The target is the 30S processome protein Utp24 from a Thermoprotei archaeon.

Target sequence: MTLMGRARYVVLLDTNFLMLPSHERVNVFASVEECLQLRPRFAVLRSTVEELRRIASEGGPKERRAALLGLELVERCGVELVDDSAIPGDSADDKIVEYARGTLRRGDKLVVATNDRELRRRLRELGVPVILYRERDHRVWLDGEV

Binder, starting design: MSEEELIRAIFKSFSPYLFPAPPDEPEATRREIEERARSKGASPEITEMFLNFFDQVQEYQARRRQ

The predicted pose of the binder on its target:
Amino acid sequence: MTLMGRARYVVLLDTNFLMLPSHERVNVFASVEECLQLRPRFAVLRSTVEELRRIASEGGPKERRAALLGLELVERCGVELVDDSAIPGDSADDKIVEYARGTLRRGDKLVVATNDRELRRRLRELGVPVILYRERDHRVWLDGEV
Amino acid sequence: MSEEELIRAIFKSFSPYLFPAPPDEPEATRREIEERARSKGASPEITEMFLNFFDQVQEYQARRRQ
């Protein structure tokens, strides 16, 4: 980390990662900071927020509560909202991959937090590190290097 | 009132001292959160959700001070 405007790592959180505070009683932000040994900026795509809103309205009771907590975390905890209207893709996952491509072209530092195996595969092919949550250990783990 | 509306109303009532604002006395704030959730009609399950959320925020903020 430097004070010269060097971009800190951004950690982009997917929908399911934002639901972990409710589902697993895990402090996602602290876990990521400990795992990376740095203080990243946390971000979400607008499409991820819209997915959380849909789950909060249409999901089962446990999922609705988890999504409402996730939405509150985005609003209150310094999570940056990324306007993805110009990013191509039919799904949030597609947009995450395209966001990652854009970040790499700019030379910016990115990690994506997701447990989705296919999304992880796509991101790792691009060289983007992935943070995943392992229930067995109640911990996040880094796949890749920062 | 739907469960979503109830949960949002409770969060609105706690806005000044929920995440990211640190409380001066975390135990007293925790009790106030519990009381406010219950006074708005939250079930024990919903109340525990808010207390768990508060505890996670407290842990996060304590960690950042190290």
């Amino acid at each position: 980390m430097t004070l010269m405007g060097r971009a800190r790592y951004v950690v982009l959180l997917d929908t399911n990662f934002l639901m972990l505070p409710s589902h697993e009683r895990v402090n996602v932000f602290a876990s990521v900071e400990e795992c990376l040994q740095l203080r990243p900026r946390f971000a979400v795509l607008r499409s991820t927020v819209e997915e959380l809103r849909r789950i909060a309205s249409e999901g089962g009771p446990k999922e609705r509560r988890a999504a409402l907590l996730g939405l509150e975390l985005v609003e209150r905890c310094g999570v940056e909202l990324v306007d993805d209207s110009a990013i191509p893709g039919d799904s949030a996952d597609d947009k995450i991959v395209e966001y990652a491509r854009g970040t790499l072209r700019r030379g910016d530092k990115l990690v994506v937090a997701t447990n989705d195996r296919e999304l992880r595969r796509r991101l790792r092919e691009l060289g983007v590190p992935v943070i995943l949550y392992r229930e067995r250990d109640h911990r996040v783990w880094l796949d890749g290097e920062v | 009132m739907s469960e979503e509306e109830l949960i949002r109303a409770i969060f609105k009532s706690f806005s000044p001292y929920l995440f990211p604002a640190p409380p001066d006395e975390p135990e007293a704030t925790r009790r106030e959160i519990e009381e406010r959730a219950r006074s708005k009609g939250a079930s024990p399950e919903i109340t525990e959700m808010f207390l768990n959320f508060f505890d996670q925020v407290q842990e996060y903020q304590a960690r950042r001070r190290q």

The structures here are predicted, and each effect on binding is computed from how a structure prediction model rates the interface; nothing is measured.

## Variant 1: R8K

R8 sits on helix 1 of the binder, where it makes only light contact with the target's L68. The change swaps one positively charged side chain for another. Predicted binding is about the same, and the incumbent stays. K8 has no lasting contact with the target. With the charge kept and little contact to lose, a neutral result is plausible.

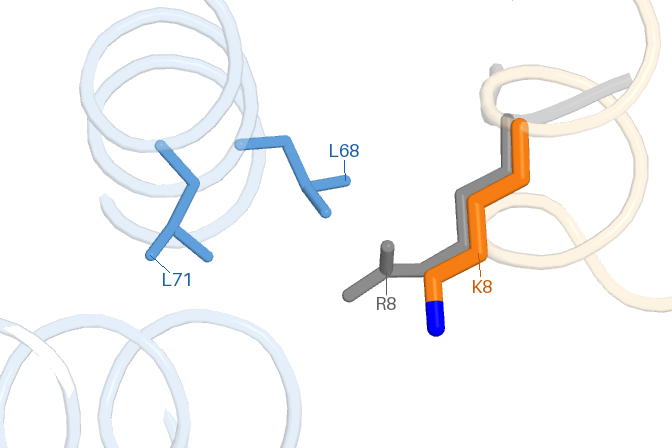
Close-up of R8K, with the old side chain in gray, the new one in orange and the target's L68 and L71 in blue. Each close-up shows one of several predicted models, with close polar atoms joined by dashes; some don't hold up in repeat predictions, and the text doesn't count them.

## Variant 2: I7K, F19Y, Q56Y

I7, on the binder's helix 1, lies against the target's L68. F19, in the loop that follows, rests on C77. Q56, on helix 3, touches P21, and its backbone hydrogen-bonds to N27. With all three changed, the variant is expected to be a much weaker binder, and it is dropped. The model gives no reliable placement, so new contacts can't be described. A charged lysine facing a leucine is probably unfavorable, but the three changes can't be separated.

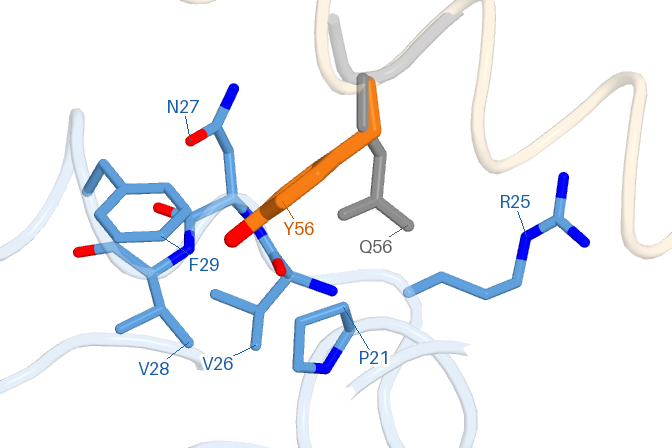
Close-up of Q56Y, the variant laid onto the earlier design's pose, with the target's P21, R25, V26, N27, V28 and F29.

## Variant 3: Y60F

Y60, on the binder's helix 3, lies against the target's A30 and hydrogen-bonds to E33. The change removes only the hydroxyl group. The modelled interaction gets stronger, and this variant becomes the incumbent. F60 now rests on the target's F29 and C77, and the bond to E33 is gone. Nonpolar contact is probably worth more here than that hydrogen bond.

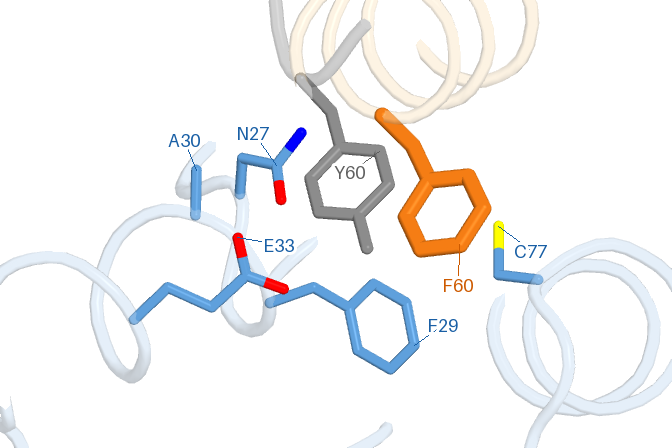
Close-up of Y60F, with the target's N27, F29, A30, E33 and C77.

## Variant 4: E48R

E48, on the binder's helix 3, forms a salt bridge with the target's R25. The change reverses its charge. Predicted binding is much weaker, so the incumbent is kept. R48 now sits near R25 with the same charge, and the binder's N52 loses its hydrogen bond to the backbone of P21. Repulsion between the two arginines is the likely cause.

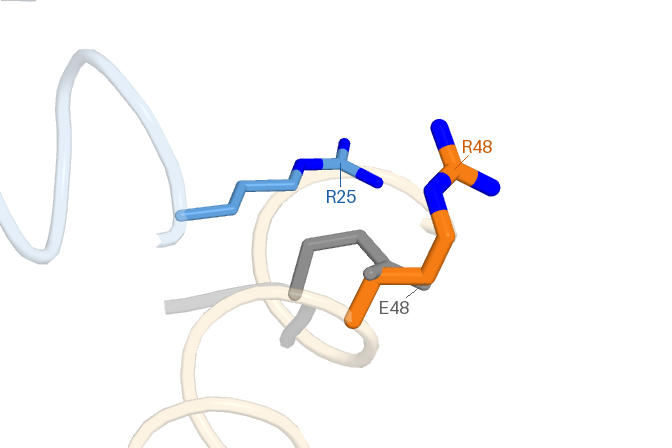
Close-up of E48R, with the target's R25.

## Variant 5: V57W, R63Y, R64A

These three binder residues are on helix 3. V57 lightly touches the target's L73 and C77. R63 lies against A30 and forms a salt bridge with E33. R64 also pairs with E33, and it rests on R39 despite the like charge. Together the changes are expected to make a much weaker binder, and none is carried forward. No dependable pose comes out, so the new contacts are unknown. Losing two positive charges near E33 probably hurts, though the bulky W57 may contribute too.

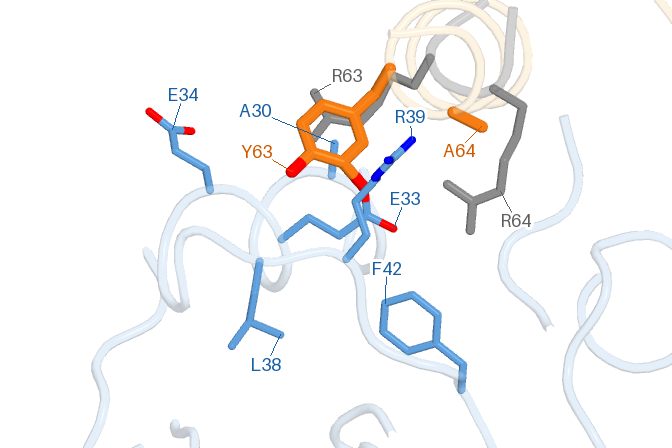
Close-up of R63Y and R64A, with the target's A30, E33, E34, L38, R39 and F42.

## Variant 6: I7W

I7 is changed alone this time, from its place on the binder's helix 1 against the target's L68. The modelled interaction gets much weaker, and the incumbent remains. The model can't place this variant reliably either, so the contacts don't show why. Tryptophan is far larger than isoleucine, and it may simply not fit.

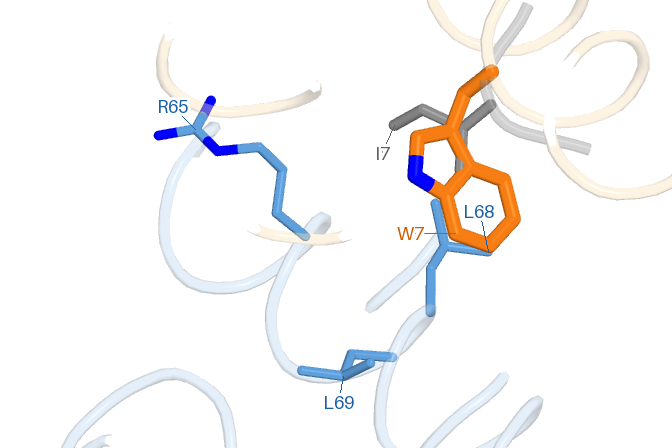
Close-up of I7W, the variant laid onto the earlier design's pose, with the target's R65, L68 and L69.

## Variant 7: F11A

F11, on the binder's helix 1, lies against the target's E72. Alanine takes away nearly all of its side chain. The variant is expected to be a weaker binder and is set aside. A11 makes only slight contact with E72 and R76. The whole pose shifts: the binder's I7 gains contact with R65 and L69, while E48 loses its salt bridge with R25. The lost aromatic surface is the likely root of this.

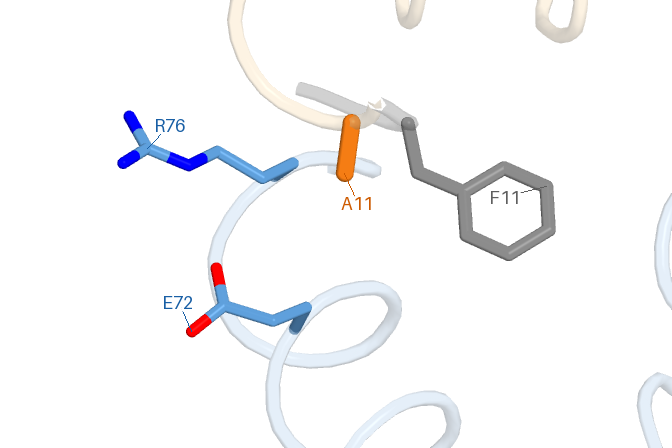
Close-up of F11A, the old binder laid onto the new pose, with the target's E72 and R76.

## Variant 8: E3D, M49E, Q56V

On the binder's helix 1, E3 forms salt bridges with the target's R64 and R65. On helix 3, M49 lies against R65 and L69. Q56 touches P21 and N27, its side chain hydrogen-bonds to the backbone of V26, and its own backbone bonds to N27. Predicted binding is stronger, and all three changes enter the incumbent. D3 keeps only the R65 salt bridge, and E49 adds another to R65. V56 gives up the hydrogen bonds but touches P21, N27, F29 and L73. Extra negative charge by R65 and a nonpolar side chain by F29 probably both suit the site, but their shares are unknown.

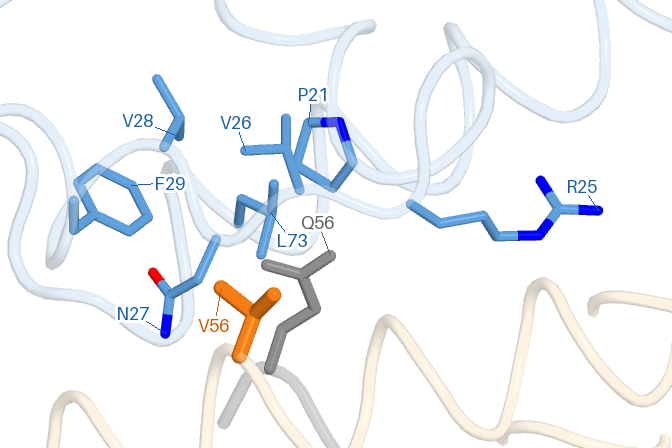
Close-up of Q56V, with the target's P21, R25, V26, N27, V28, F29 and L73.

## Variant 9: I46F, E49D, N52F, E59D

All four positions are on the binder's helix 3. I46 lies against the target's R65, and E49 forms a salt bridge with it. N52 touches R25 and hydrogen-bonds to the backbone of P21, while E59 hydrogen-bonds to N27. This variant is expected to be a stronger binder and becomes the incumbent with all four changes. F46 stays on R65, D49 now pairs with both R25 and R65, F52 covers P21, R25 and V26, and D59 keeps the bond to N27. Added aromatic surface is a likely contributor, but the changes came as a group.

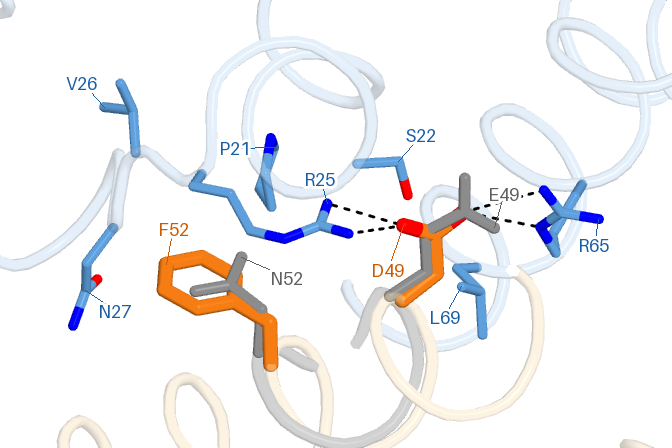
Close-up of E49D and N52F, with the target's P21, S22, R25, V26, N27, R65 and L69.

## Variant 10: F19E, F46L, F52M

Three binder phenylalanines are replaced. F19, in the loop, lightly touches the target's R76. On helix 3, F46 lies against R65 and F52 against P21, R25 and V26. The modelled interaction gets weaker, and the incumbent holds. E19 and L46 keep their predecessors' contacts, and M52 even adds N27, but the binder's D3 loses its salt bridge with R65. The loss of aromatic rings may matter, though no single change can be blamed.

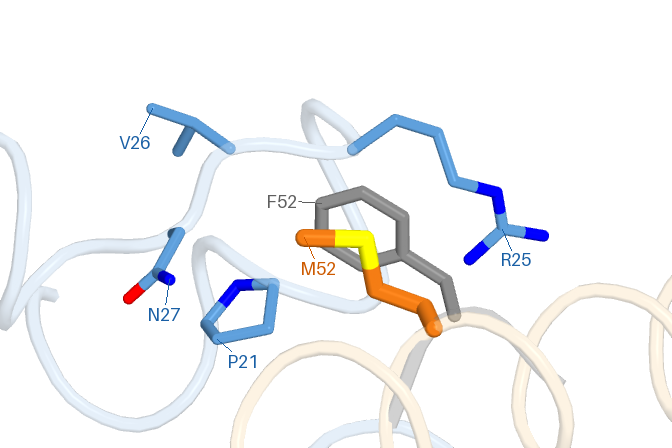
Close-up of F52M, with the target's P21, R25, V26 and N27.

## Variant 11: F46Q

Here F46, on the binder's helix 3 against the target's R65, is changed alone. Predicted binding is weaker, and F46 stays. Q46 still touches R65, and the binder's D49 gains a hydrogen bond to S22, so the contacts show no obvious loss. A polar amide is probably a poorer partner for this arginine than an aromatic ring.

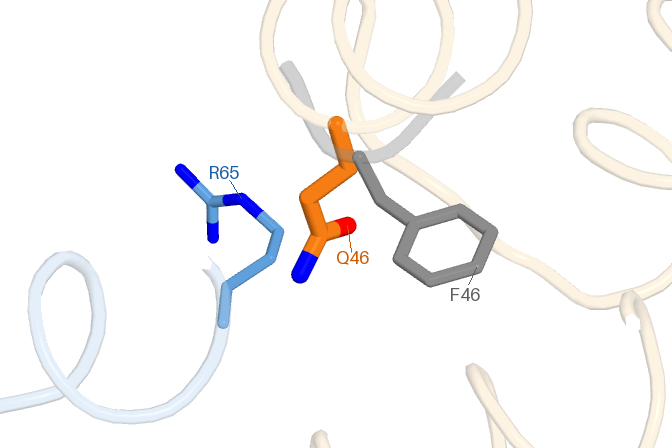
Close-up of F46Q, with the target's R65.

## Variant 12: E4A

E4, on the binder's helix 1, lies against the target's L68. The change removes its charge and most of its length. The variant is expected to bind about as well as the incumbent, which is kept. A4 still touches L68. E4 has no charged partner on the target, so its charge probably adds little.

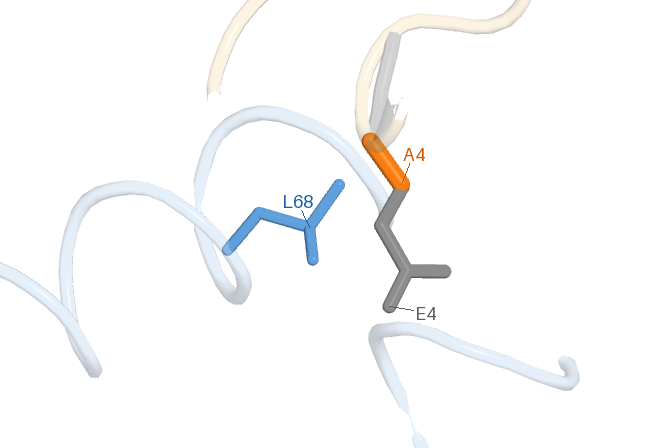
Close-up of E4A, with the target's L68.

## Variant 13: F46I, E48K, D59G

On the binder's helix 3, F46 lies against the target's R65, E48 forms a salt bridge with R25, and D59 hydrogen-bonds to N27. The variant is expected to be a weaker binder, and the incumbent stands. I46 remains on R65, K48 only brushes R25, and G59 has no lasting contact. A positive charge near R25 and the lost bond to N27 are both plausible reasons, but they can't be told apart.

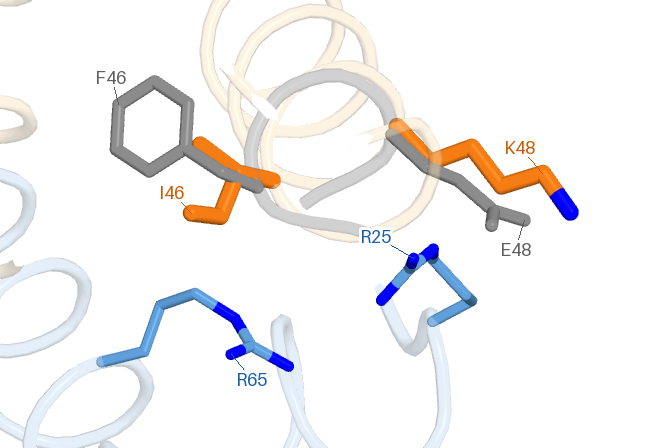
Close-up of E48K and F46I, with the target's R25 and R65.

## Variant 14: D3E, E4T, F52I, V57S

On the binder's helix 1, D3 forms a salt bridge with the target's R65 and E4 touches L68. On helix 3, F52 lies against P21, R25 and V26, and V57 against R76. Predicted binding is weaker, so nothing is carried forward. E3 keeps the salt bridge, T4 only grazes L68, I52 loses V26, and S57 has just light contact with L73 and C77. Reduced nonpolar surface at 52 and 57 is a likely factor within the group.

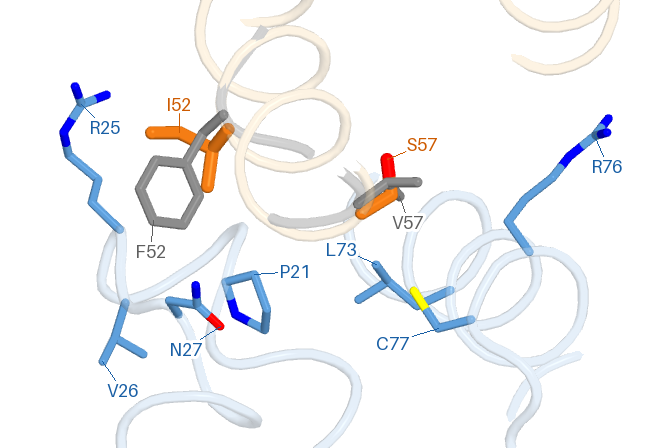
Close-up of F52I and V57S, with the target's P21, R25, V26, N27, L73, R76 and C77.

## Variant 15: F11Y, E45K, E48D, Q61E

The binder's F11, on helix 1, lies against the target's E72 and R76. On helix 3, E45 lightly touches R65, E48 forms a salt bridge with R25, and Q61 lightly touches R76. The modelled interaction is about as strong as before, and the incumbent stays. Y11 adds a hydrogen bond to E72 but loses R76. K45 brings a like charge near R25, D48 only skims R25, and E61 changes little. Small gains and losses may cancel.

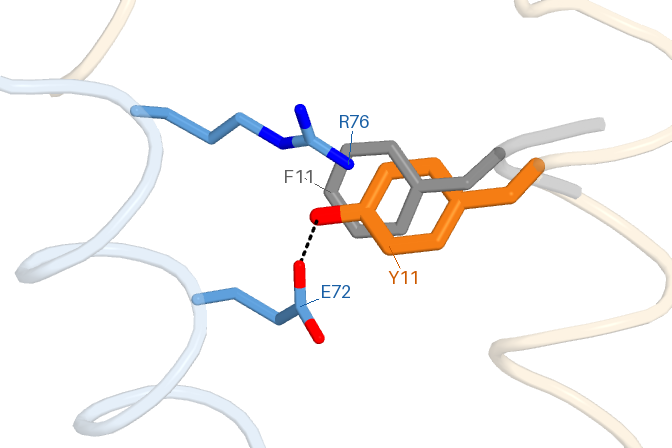
Close-up of F11Y, with the target's E72 and R76.

## Variant 16: T47I

T47 is on the binder's helix 3 but has no lasting contact with the target. The change makes it larger and nonpolar. The variant is expected to be a stronger binder and becomes the incumbent. I47 doesn't touch the target steadily either, so the contacts don't explain the gain.

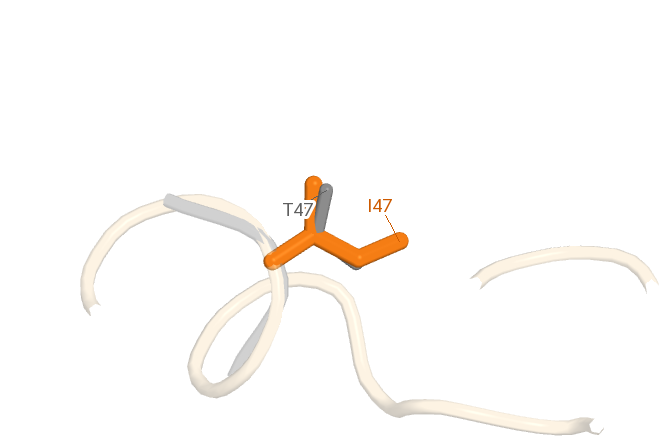
Close-up of T47I, with no target residue close enough to be drawn.

## Variant 17: E48A

E48, on the binder's helix 3, pairs with the target's R25, and alanine removes that charge without reversing it. Predicted binding is essentially unchanged, and the incumbent is kept. A48 still lightly touches R25. The neighboring D49 also pairs with R25, which may be why E48 can be spared.

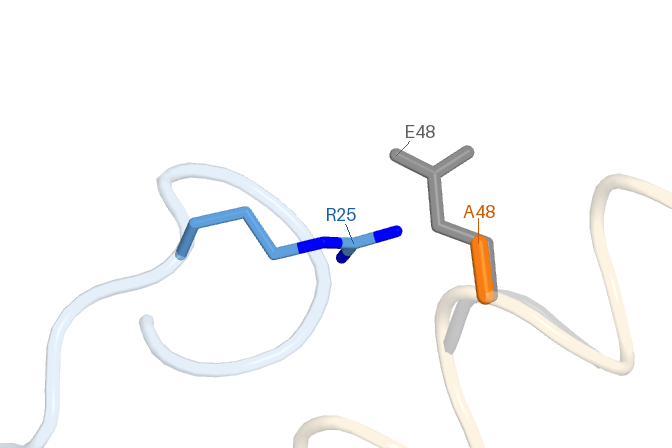
Close-up of E48A, with the target's R25.

## Variant 18: E4A

This change returns on the newer incumbent, where the binder's E4 again lies against the target's L68. Once more, the variant is expected to bind about equally well, and E4 stays. A4 keeps the contact with L68, again suggesting that the charge matters little.

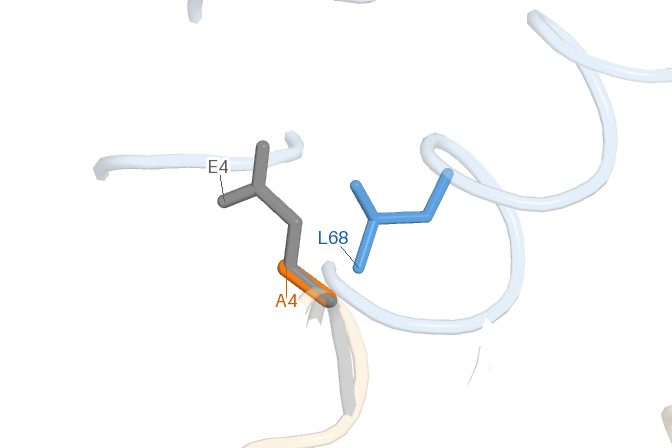
Close-up of E4A on the later incumbent, with the target's L68.

## The best design

The overall best is the incumbent that carries T47I, predicted to be a much stronger binder than the starting design.

Final sequence: MSDEELIRAIFKSFSPYLFPAPPDEPEATRREIEERARSKGASPEFIEDFLFFFDVVQDFQARRRQ

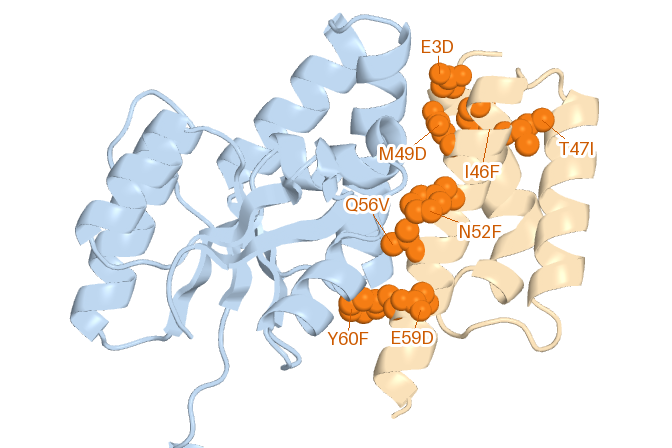
The whole final complex, target in pale blue and binder in pale orange, with the side chains that differ from the start as orange spheres.

## What this target wants from a binder

The predictions favor a binder that lays helices 1 and 3 on the target, with nonpolar side chains at the center and charges matched around them. On helix 3, F60 is the clearest lesson: phenylalanine beats tyrosine beside the target's F29 and C77. V56 and F52 fit the same pattern near P21, V26 and F29, but they were only tested in groups. F46 is favored over glutamine against R65, while leucine and isoleucine there appear only in weaker groups.

On helix 1, position 7 favors isoleucine against L68 and L69; tryptophan is predicted to be much worse. Position 11 needs more than alanine beside E72 and R76, and tyrosine is tolerated within a neutral group.

The target's R25 and R65 favor acidic partners such as D49 and D3, though neither was tested alone. At position 48, the charge can be lost but should not be reversed to arginine. R63 and R64 suit the acidic E33, with the same doubt about grouped changes. Position 4 is forgiving, since alanine does as well as glutamate. T47I is a reminder that a helpful change need not touch the target.